# A minibinder against an archaeal chemotaxis methylesterase

The binder covers a surface where two helical stretches of the target form a hydrophobic patch, bordered by polar loops and charged side chains. The target is chemotaxis response regulator protein-glutamate methylesterase 1 from Nitrososphaerota. All structures and binding effects described here are computed, not measured.

Target sequence: MEKTVIIVDDNRKIIEAVSDLLVKHSFKVLGTGINGQEAVNLYKSLNPDYVVMDIEMPKYDGLYGIDEILKVDFDAKIIVMSTDEKYEQQTIGKAARFLVKPNQIISLPKILNSI

Starting binder: SRKAEQIELVKKSFAKVVAENPGNKHVKEYSKLLVKLFSDIVLKKNLTRKQLEKMIENSIKALFKRVAEEEAN

Predicted complex (target, then binder):
């Protein structure tokens, strides 16, 4: 059974790179977005198994996206990415995983399959 | 520019890794991904040369750990 994901990052090159990685590991990318508001809208309309989302995005960041998605679905499986470990504290009890760019991103397929 | 030089250092470092591991598709694939992720970091952060070199060294270690996991399965 193919697992589904949405990918949210304000940098389209990162969206492309993460999408290519996940597709090669048998995930289906249902949609992509560039901020936290788009993340919650995509979640509502596409009902993905996973959300992969950057934190540092203009306007509506990933912390906003986490909170809004969890209001819609408390059990949402949200994986956040950031270059800055300081954000991890703010995701405890909310995100399923916090990944530090760049190194932990290469393990994303394995991580998604474990949750 | 400094950022352009840093991105070139990243590309050169991973190109060497790929050249030293010819025919390994996992090494090639993960190197391309890491270069893209690093380029984003370099553009968004003000890294010293030493910070960048340390991050590249750690990323190469992570790459080979991940490749070993792929080959074990």
């Amino acid at each position: 059974m193919e697992k589904t994901v949405i990918i949210v990052d304000d940098n389209r090159k990162i969206i492309e790179a993460v999408s290519d990685l996940l597709v090669k590991h048998s995930f289906k990318v249902l949609g992509t977005g560039i901020n936290g508001q788009e993340a919650v809208n995509l979640y509502k309309s596409l009902n993905p198994d996973y959300v992969v989302m950057d934190i540092e995005m203009p306007k509506y960041d990933g912390l906003y996206g986490i909170d809004e998605i969890l209001k819609v679905d408390f059990d949402a499986k949200i994986i956040v990415m950031s270059t800055d470990e300081k954000y991890e504290q703010q995701t405890i009890g909310k995100a399923a995983r916090f990944l530090v760019k760049p190194n932990q991103i290469i393990s994303l397929p394995k991580i998604l399959n474990s949750i | 520019s400094r950022k352009a030089e840093q991105i070139e250092l990243v590309k050169k470092s991973f190109a060497k890794v790929v050249a030293e591991n010819p025919g390994n598709k996992h090494v090639k694939e993960y190197s391309k991904l890491l270069v893209k992720l690093f380029s984003d970091i370099v553009l968004k952060k003000n890294l010293t040369r030493k910070q960048l070199e340390k991050m590249i060294e750690n990323s190469i270690k992570a790459l080979f750990k991940r490749v070993a996991e792929e080959e074990a399965n």

The binder's second helix lies across target I14, A17, L21, P102, I105 and I106, while its third helix meets target N103, I106, S107 and K110. Each round makes substitutions in the best design so far and is judged against it.

## The second helix and its flanks

Round 1 makes L37V and I41R, and predicted binding is greatly reduced. In the second helix, V37 keeps target P102 and I105 but trades I14 for K101. Binder I41 rests against target T83, K101 and P102, whereas R41 forms salt bridges with target D10 and D54 and puts its positive charge near K101. Lost packing and repulsion may outweigh the new bridges, though neither substitution is tested alone. Both are dropped.

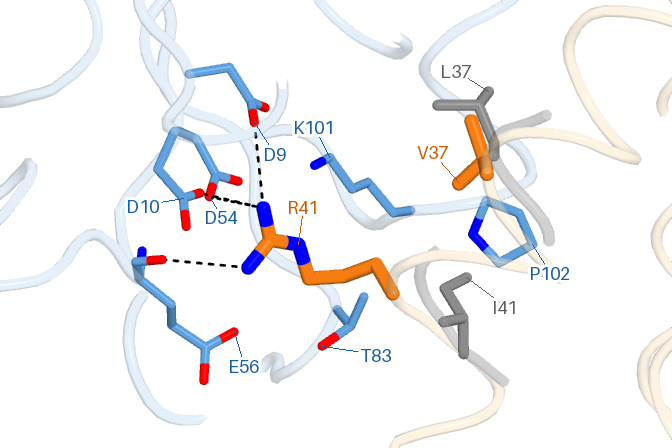
L37V and I41R near target D10, D54, K101 and P102, with old side chains gray, new ones orange and target residues blue. The close-ups each come from a single predicted structure, whose polar contacts are dashed; the text goes by what most predictions agree on, which may be fewer bonds.

Round 2 pairs E29D with E70L and is predicted to be beneficial. The shorter D29 preserves the salt bridge to target K24, and position 70, in the third helix, only grazes target H25 before and after. Binder Y30 gains packing against target L21 and a hydrogen bond to H25, which suggests an indirect improvement in fit. Both substitutions are carried forward.

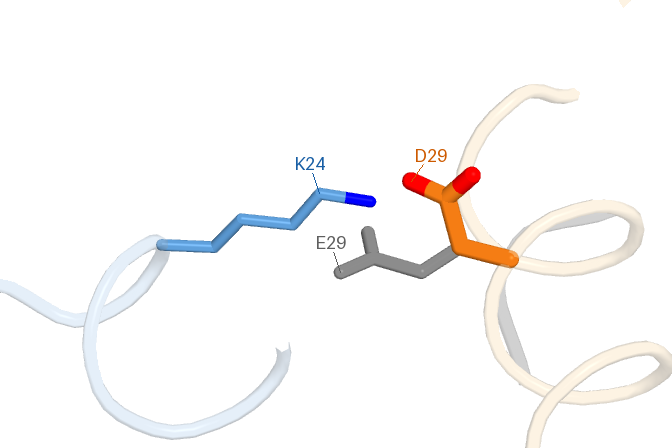
E29D beside target K24.

With K44Y and N58R in round 3, predicted binding is reduced. Neutral Y44 cannot keep lysine's salt bridge to target D10, and position 58 remains at the fringe of target N103. Binder Y30 loses its new contacts, and binder S59 its hydrogen bond to target N103. These mostly polar losses plausibly explain the result, and the pair is discarded.

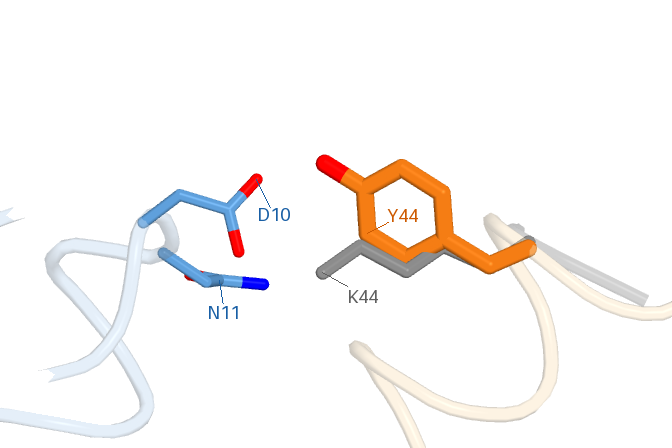
K44Y near target D10 and N11.

## Around target P102

Round 4, L34Q with I41L, is predicted to be neutral. Like leucine, Q34 lies against target P102 and I106, and it adds a hydrogen bond to the P102 backbone. L41 retains target T83 and P102 but not K101, while binder L33, A62 and R66 also give up contacts. Gains and losses may balance, and the best design so far stands.

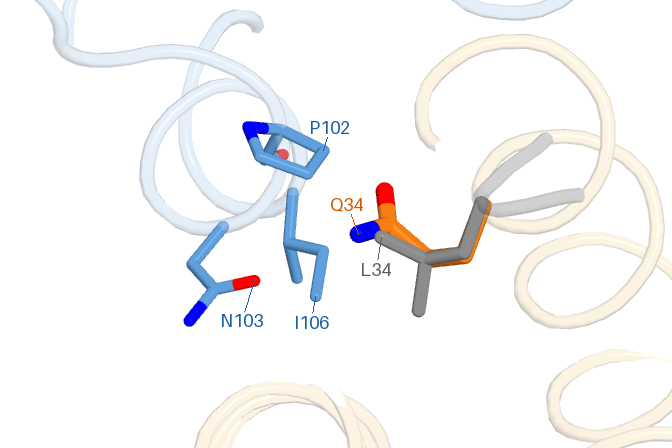
L34Q with target P102, N103 and I106.

In round 5, M55L alone is predicted to be deleterious. This third-helix methionine only brushes target P102, whereas leucine packs against it. Binder K44 gains a bridge to target D54, and binder Y30 loses its hydrogen bond to target H25. The contacts offer no clear explanation, and M55 stays.

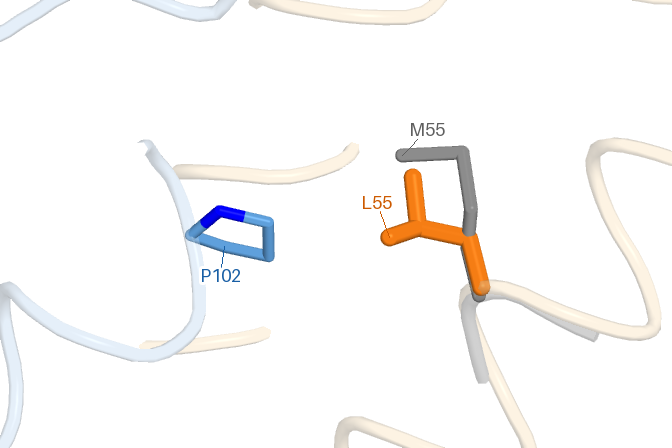
M55L beside target P102.

Round 6 tries L37A, which sharply reduces predicted binding. Binder L37 spans target I14, P102 and I105, but alanine reaches only P102, and binder Y30 also lets go of target L21 and H25. A methyl group probably leaves the middle of the hydrophobic patch underfilled. Leucine is retained.

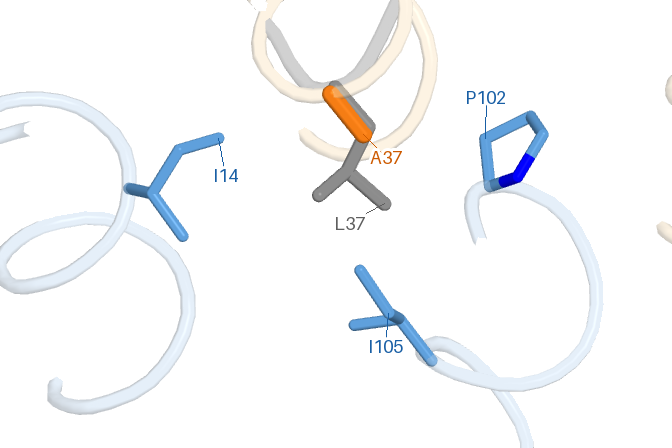
L37A among target I14, P102 and I105.

L33W and K45R, in round 7, are predicted to be strongly deleterious. W33 keeps leucine's contacts with target A17, L21 and I106, adding I105 and a hydrogen bond to the A17 backbone. In the binder's loop, R45 exchanges a salt bridge with target E56 for contacts with T83 and D84. Binder L34 loses target I106 and binder L37 loses target I14, so the bulky indole may displace its neighbours, although the lost bridge could also matter. Neither is kept.

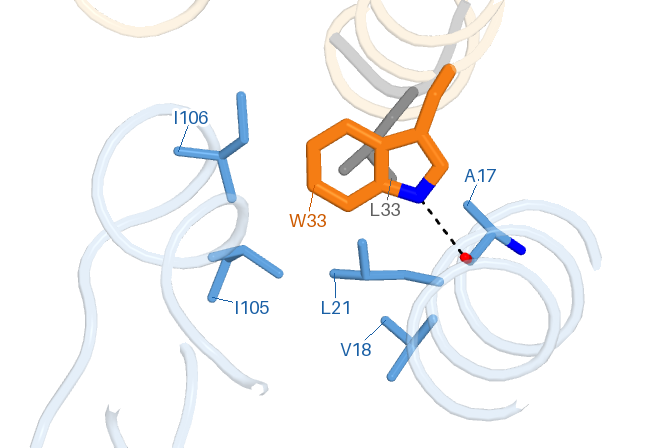
L33W near target A17, L21, I105 and I106.

Round 8 combines L34D with L70S, and predicted binding falls steeply. The model cannot place this binder reliably, so its new contacts are unknown. Since binder L34 covers target P102 and I106 while L70 hardly reaches target H25, a charge forced against the hydrophobic patch is the likelier cause. Both leucines remain.

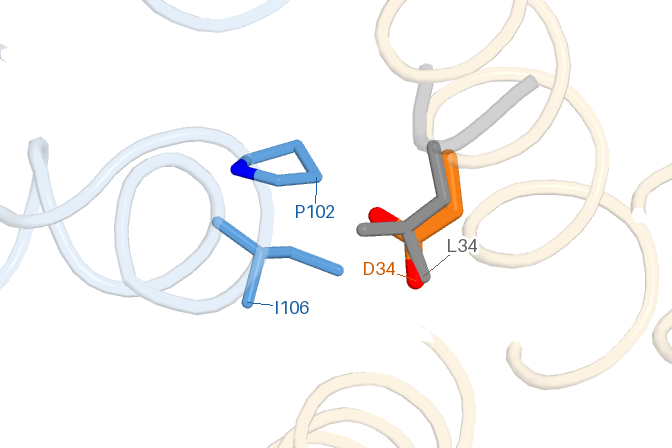
L34D with target P102 and I106.

After L37I in round 9, predicted binding is essentially unchanged. Isoleucine holds target P102 and I105 and swaps I14 for K101. Set beside the alanine result, this suggests that sufficient hydrophobic volume matters more than the I14 contact itself. The best design so far keeps L37.

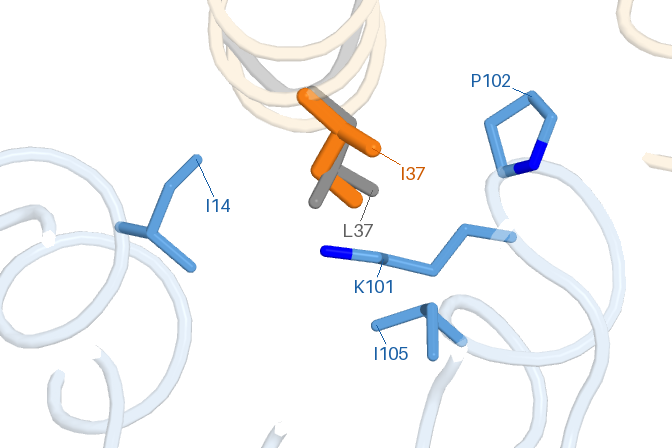
L37I among target I14, K101, P102 and I105.

## The target's loops and first helix

Round 10 introduces I41H and R66F, a pair predicted to be highly deleterious. H41 keeps target T83 and P102 but loses K101. In the third helix, F66 still touches target I106 but cannot donate arginine's hydrogen bond to its backbone. Binder L33, L34 and L37 all lose some packing, hinting that the second helix sits less well. The pair is set aside.

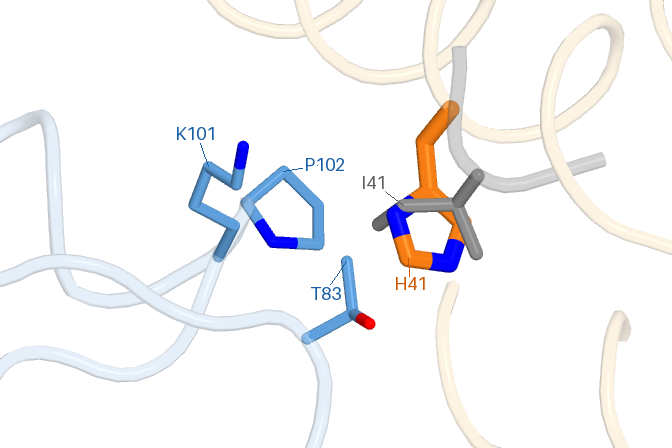
I41H near target T83, K101 and P102.

Predicted binding is also much reduced by round 11's K44N and M55F. Neither new side chain holds a steady contact, so the salt bridge to target D10 and the light touch on target P102 disappear. Binder I41 also loses target K101. The missing charge is a plausible cause, but round 5 shows that position 55 is sensitive too. Neither is adopted.

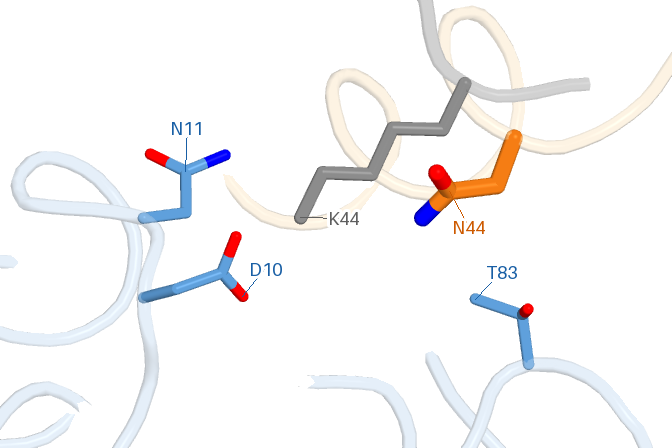
K44N near target D10, N11 and T83.

Round 12 makes K36V, and predicted binding is improved. In the second helix, lysine contacts only target A17, while valine nestles against K13, I14 and A17. A compact nonpolar side chain appears to suit this face of the target's first helix, even though binder L33 loses target L21. V36 is carried forward.

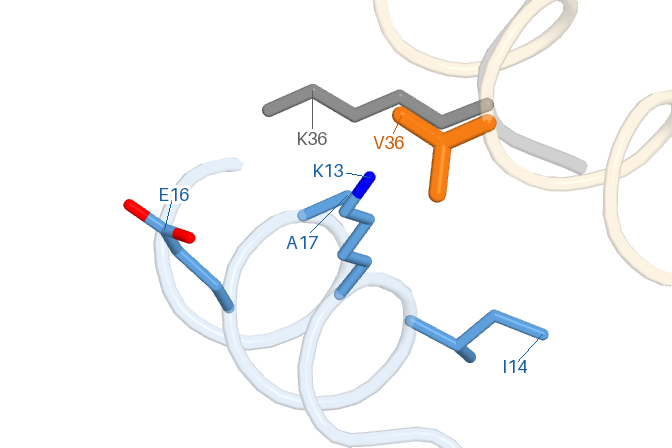
K36V against target K13, I14 and A17.

## Around target I106

In round 13, L63V with R66Y is predicted to be deleterious. Binder position 63 scarcely reaches target I106 in either form. Y66 lies against target I106 and S107 without arginine's backbone hydrogen bond, and binder Y30 loses its bond to target H25. Aromatic packing may be a poor substitute for these bonds, and both substitutions are dropped.

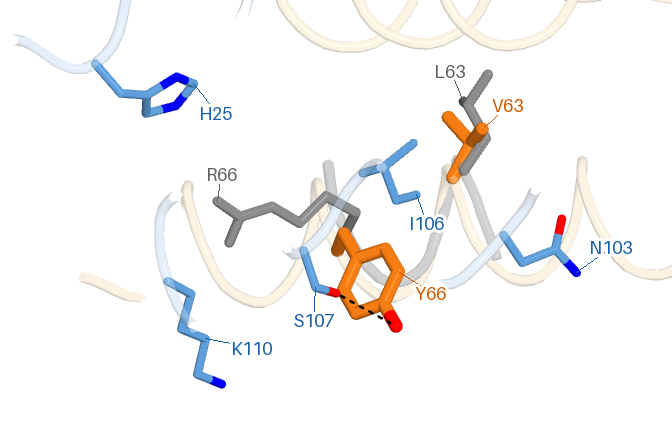
L63V and R66Y near target H25, I106 and S107.

Round 14 brings L33F and R66E, and predicted binding is reduced. F33 keeps target A17 and gains V18, L21 and I105, but leaves I106. E66 hydrogen-bonds to target S107 instead of the I106 backbone, and binder L34 loses target P102. Either the larger ring or the reversed charge could be responsible, and neither is retained.

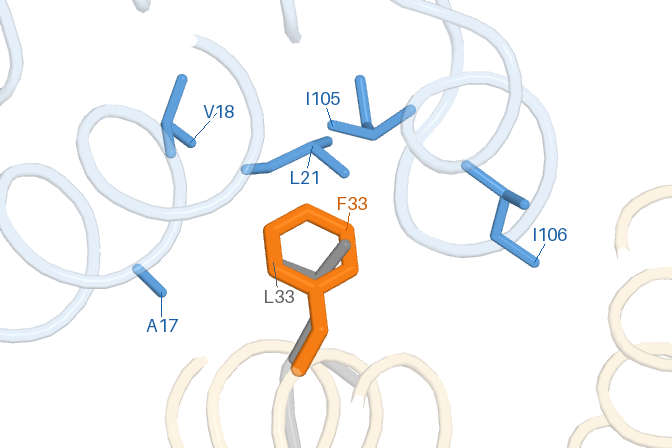
L33F among target A17, V18, L21, I105 and I106.

Y30L and F38I, in round 15, are predicted to be beneficial. Both replace second-helix aromatics with smaller aliphatic side chains. L30 keeps target I106 while giving up L21 and H25, and I38 preserves the contact with target P102. Binder M55 now packs against P102 as well, so the helices may settle more closely, though the contacts explain the gain only partly. Both are carried forward.

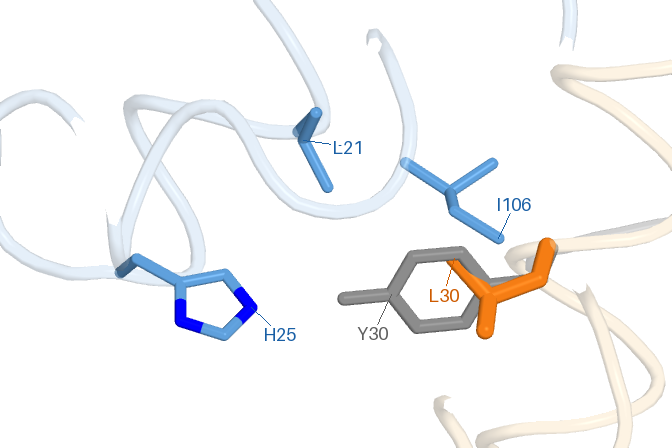
Y30L near target L21, H25 and I106.

## Around target I14

Round 16 combines L37V with N58G and is predicted to be neutral. Here V37 keeps target I14 and P102 and trades I105 for K101, while binder L33 picks up I105, perhaps compensating. Position 58 stays marginal to target N103. This points toward I41R as the main liability in round 1, although the surrounding sequence differs. The best design so far is unchanged.

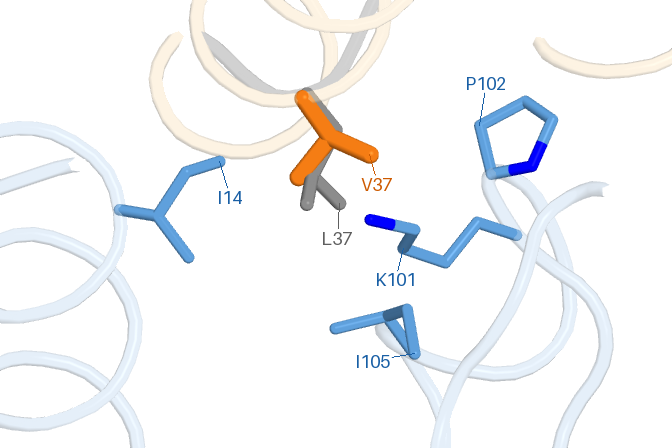
L37V among target I14, K101, P102 and I105.

With V36S and K44A in round 17, predicted binding is greatly reduced. Small, polar S36 loses valine's packing on target K13, I14 and A17, and A44 cannot bridge to target D10. The bridge from binder D29 to target K24 also goes, as does some packing by binder L33 and L34. Removing both supports may loosen the whole helix, and the pair is discarded.

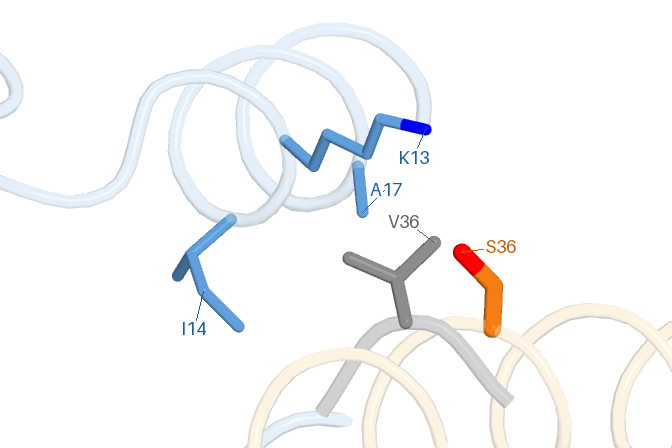
V36S near target K13, I14 and A17.

## The whole interface

The best design overall comes from round 15. It carries E29D, Y30L, K36V, F38I and E70L, has a confidently modelled interface, and ranks far above the start in predicted binding.

Final binder: SRKAEQIELVKKSFAKVVAENPGNKHVKDLSKLLVVLISDIVLKKNLTRKQLEKMIENSIKALFKRVAELEAN

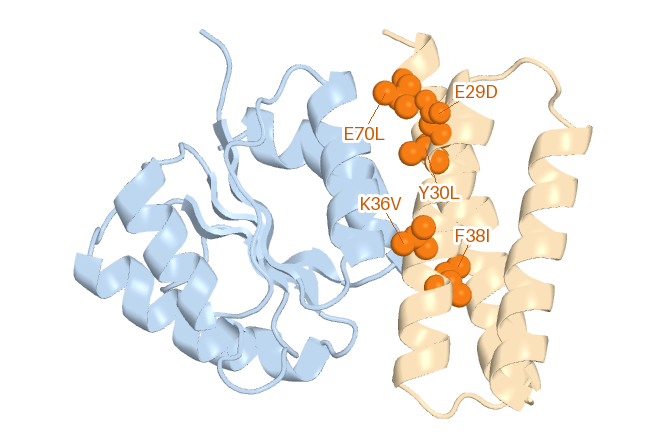
The final complex, with the target pale blue, the binder pale orange and side chains that differ from the start as orange spheres.

The predictions favor a second helix with medium-sized aliphatic side chains. Binder L30, L33 and L34 cover target I106, V36 meets the target's first helix, and L37, I38 and I41 surround target P102. The clearest evidence comes from single substitutions: valine is preferred to lysine at 36, and position 37 accepts leucine or isoleucine but fares badly as alanine.

Around this core, the predictions favor complementary polar groups. Binder D29, K44, K45 and E69 pair with target K24, D10, E56 and K110, respectively, while binder S59 hydrogen-bonds to target N103 and binder R66 to the target I106 backbone. Every replacement of K44 or R66 reduces predicted binding, though always alongside another substitution. Methionine is preferred to leucine at binder position 55.

On the less certain evidence of paired substitutions, the predictions disfavor a binder with aromatics at 33, aspartate at 34, serine at 36, or arginine or histidine at 41. They favor side chains that fill their own space while leaving the packing along the rest of the helix largely intact.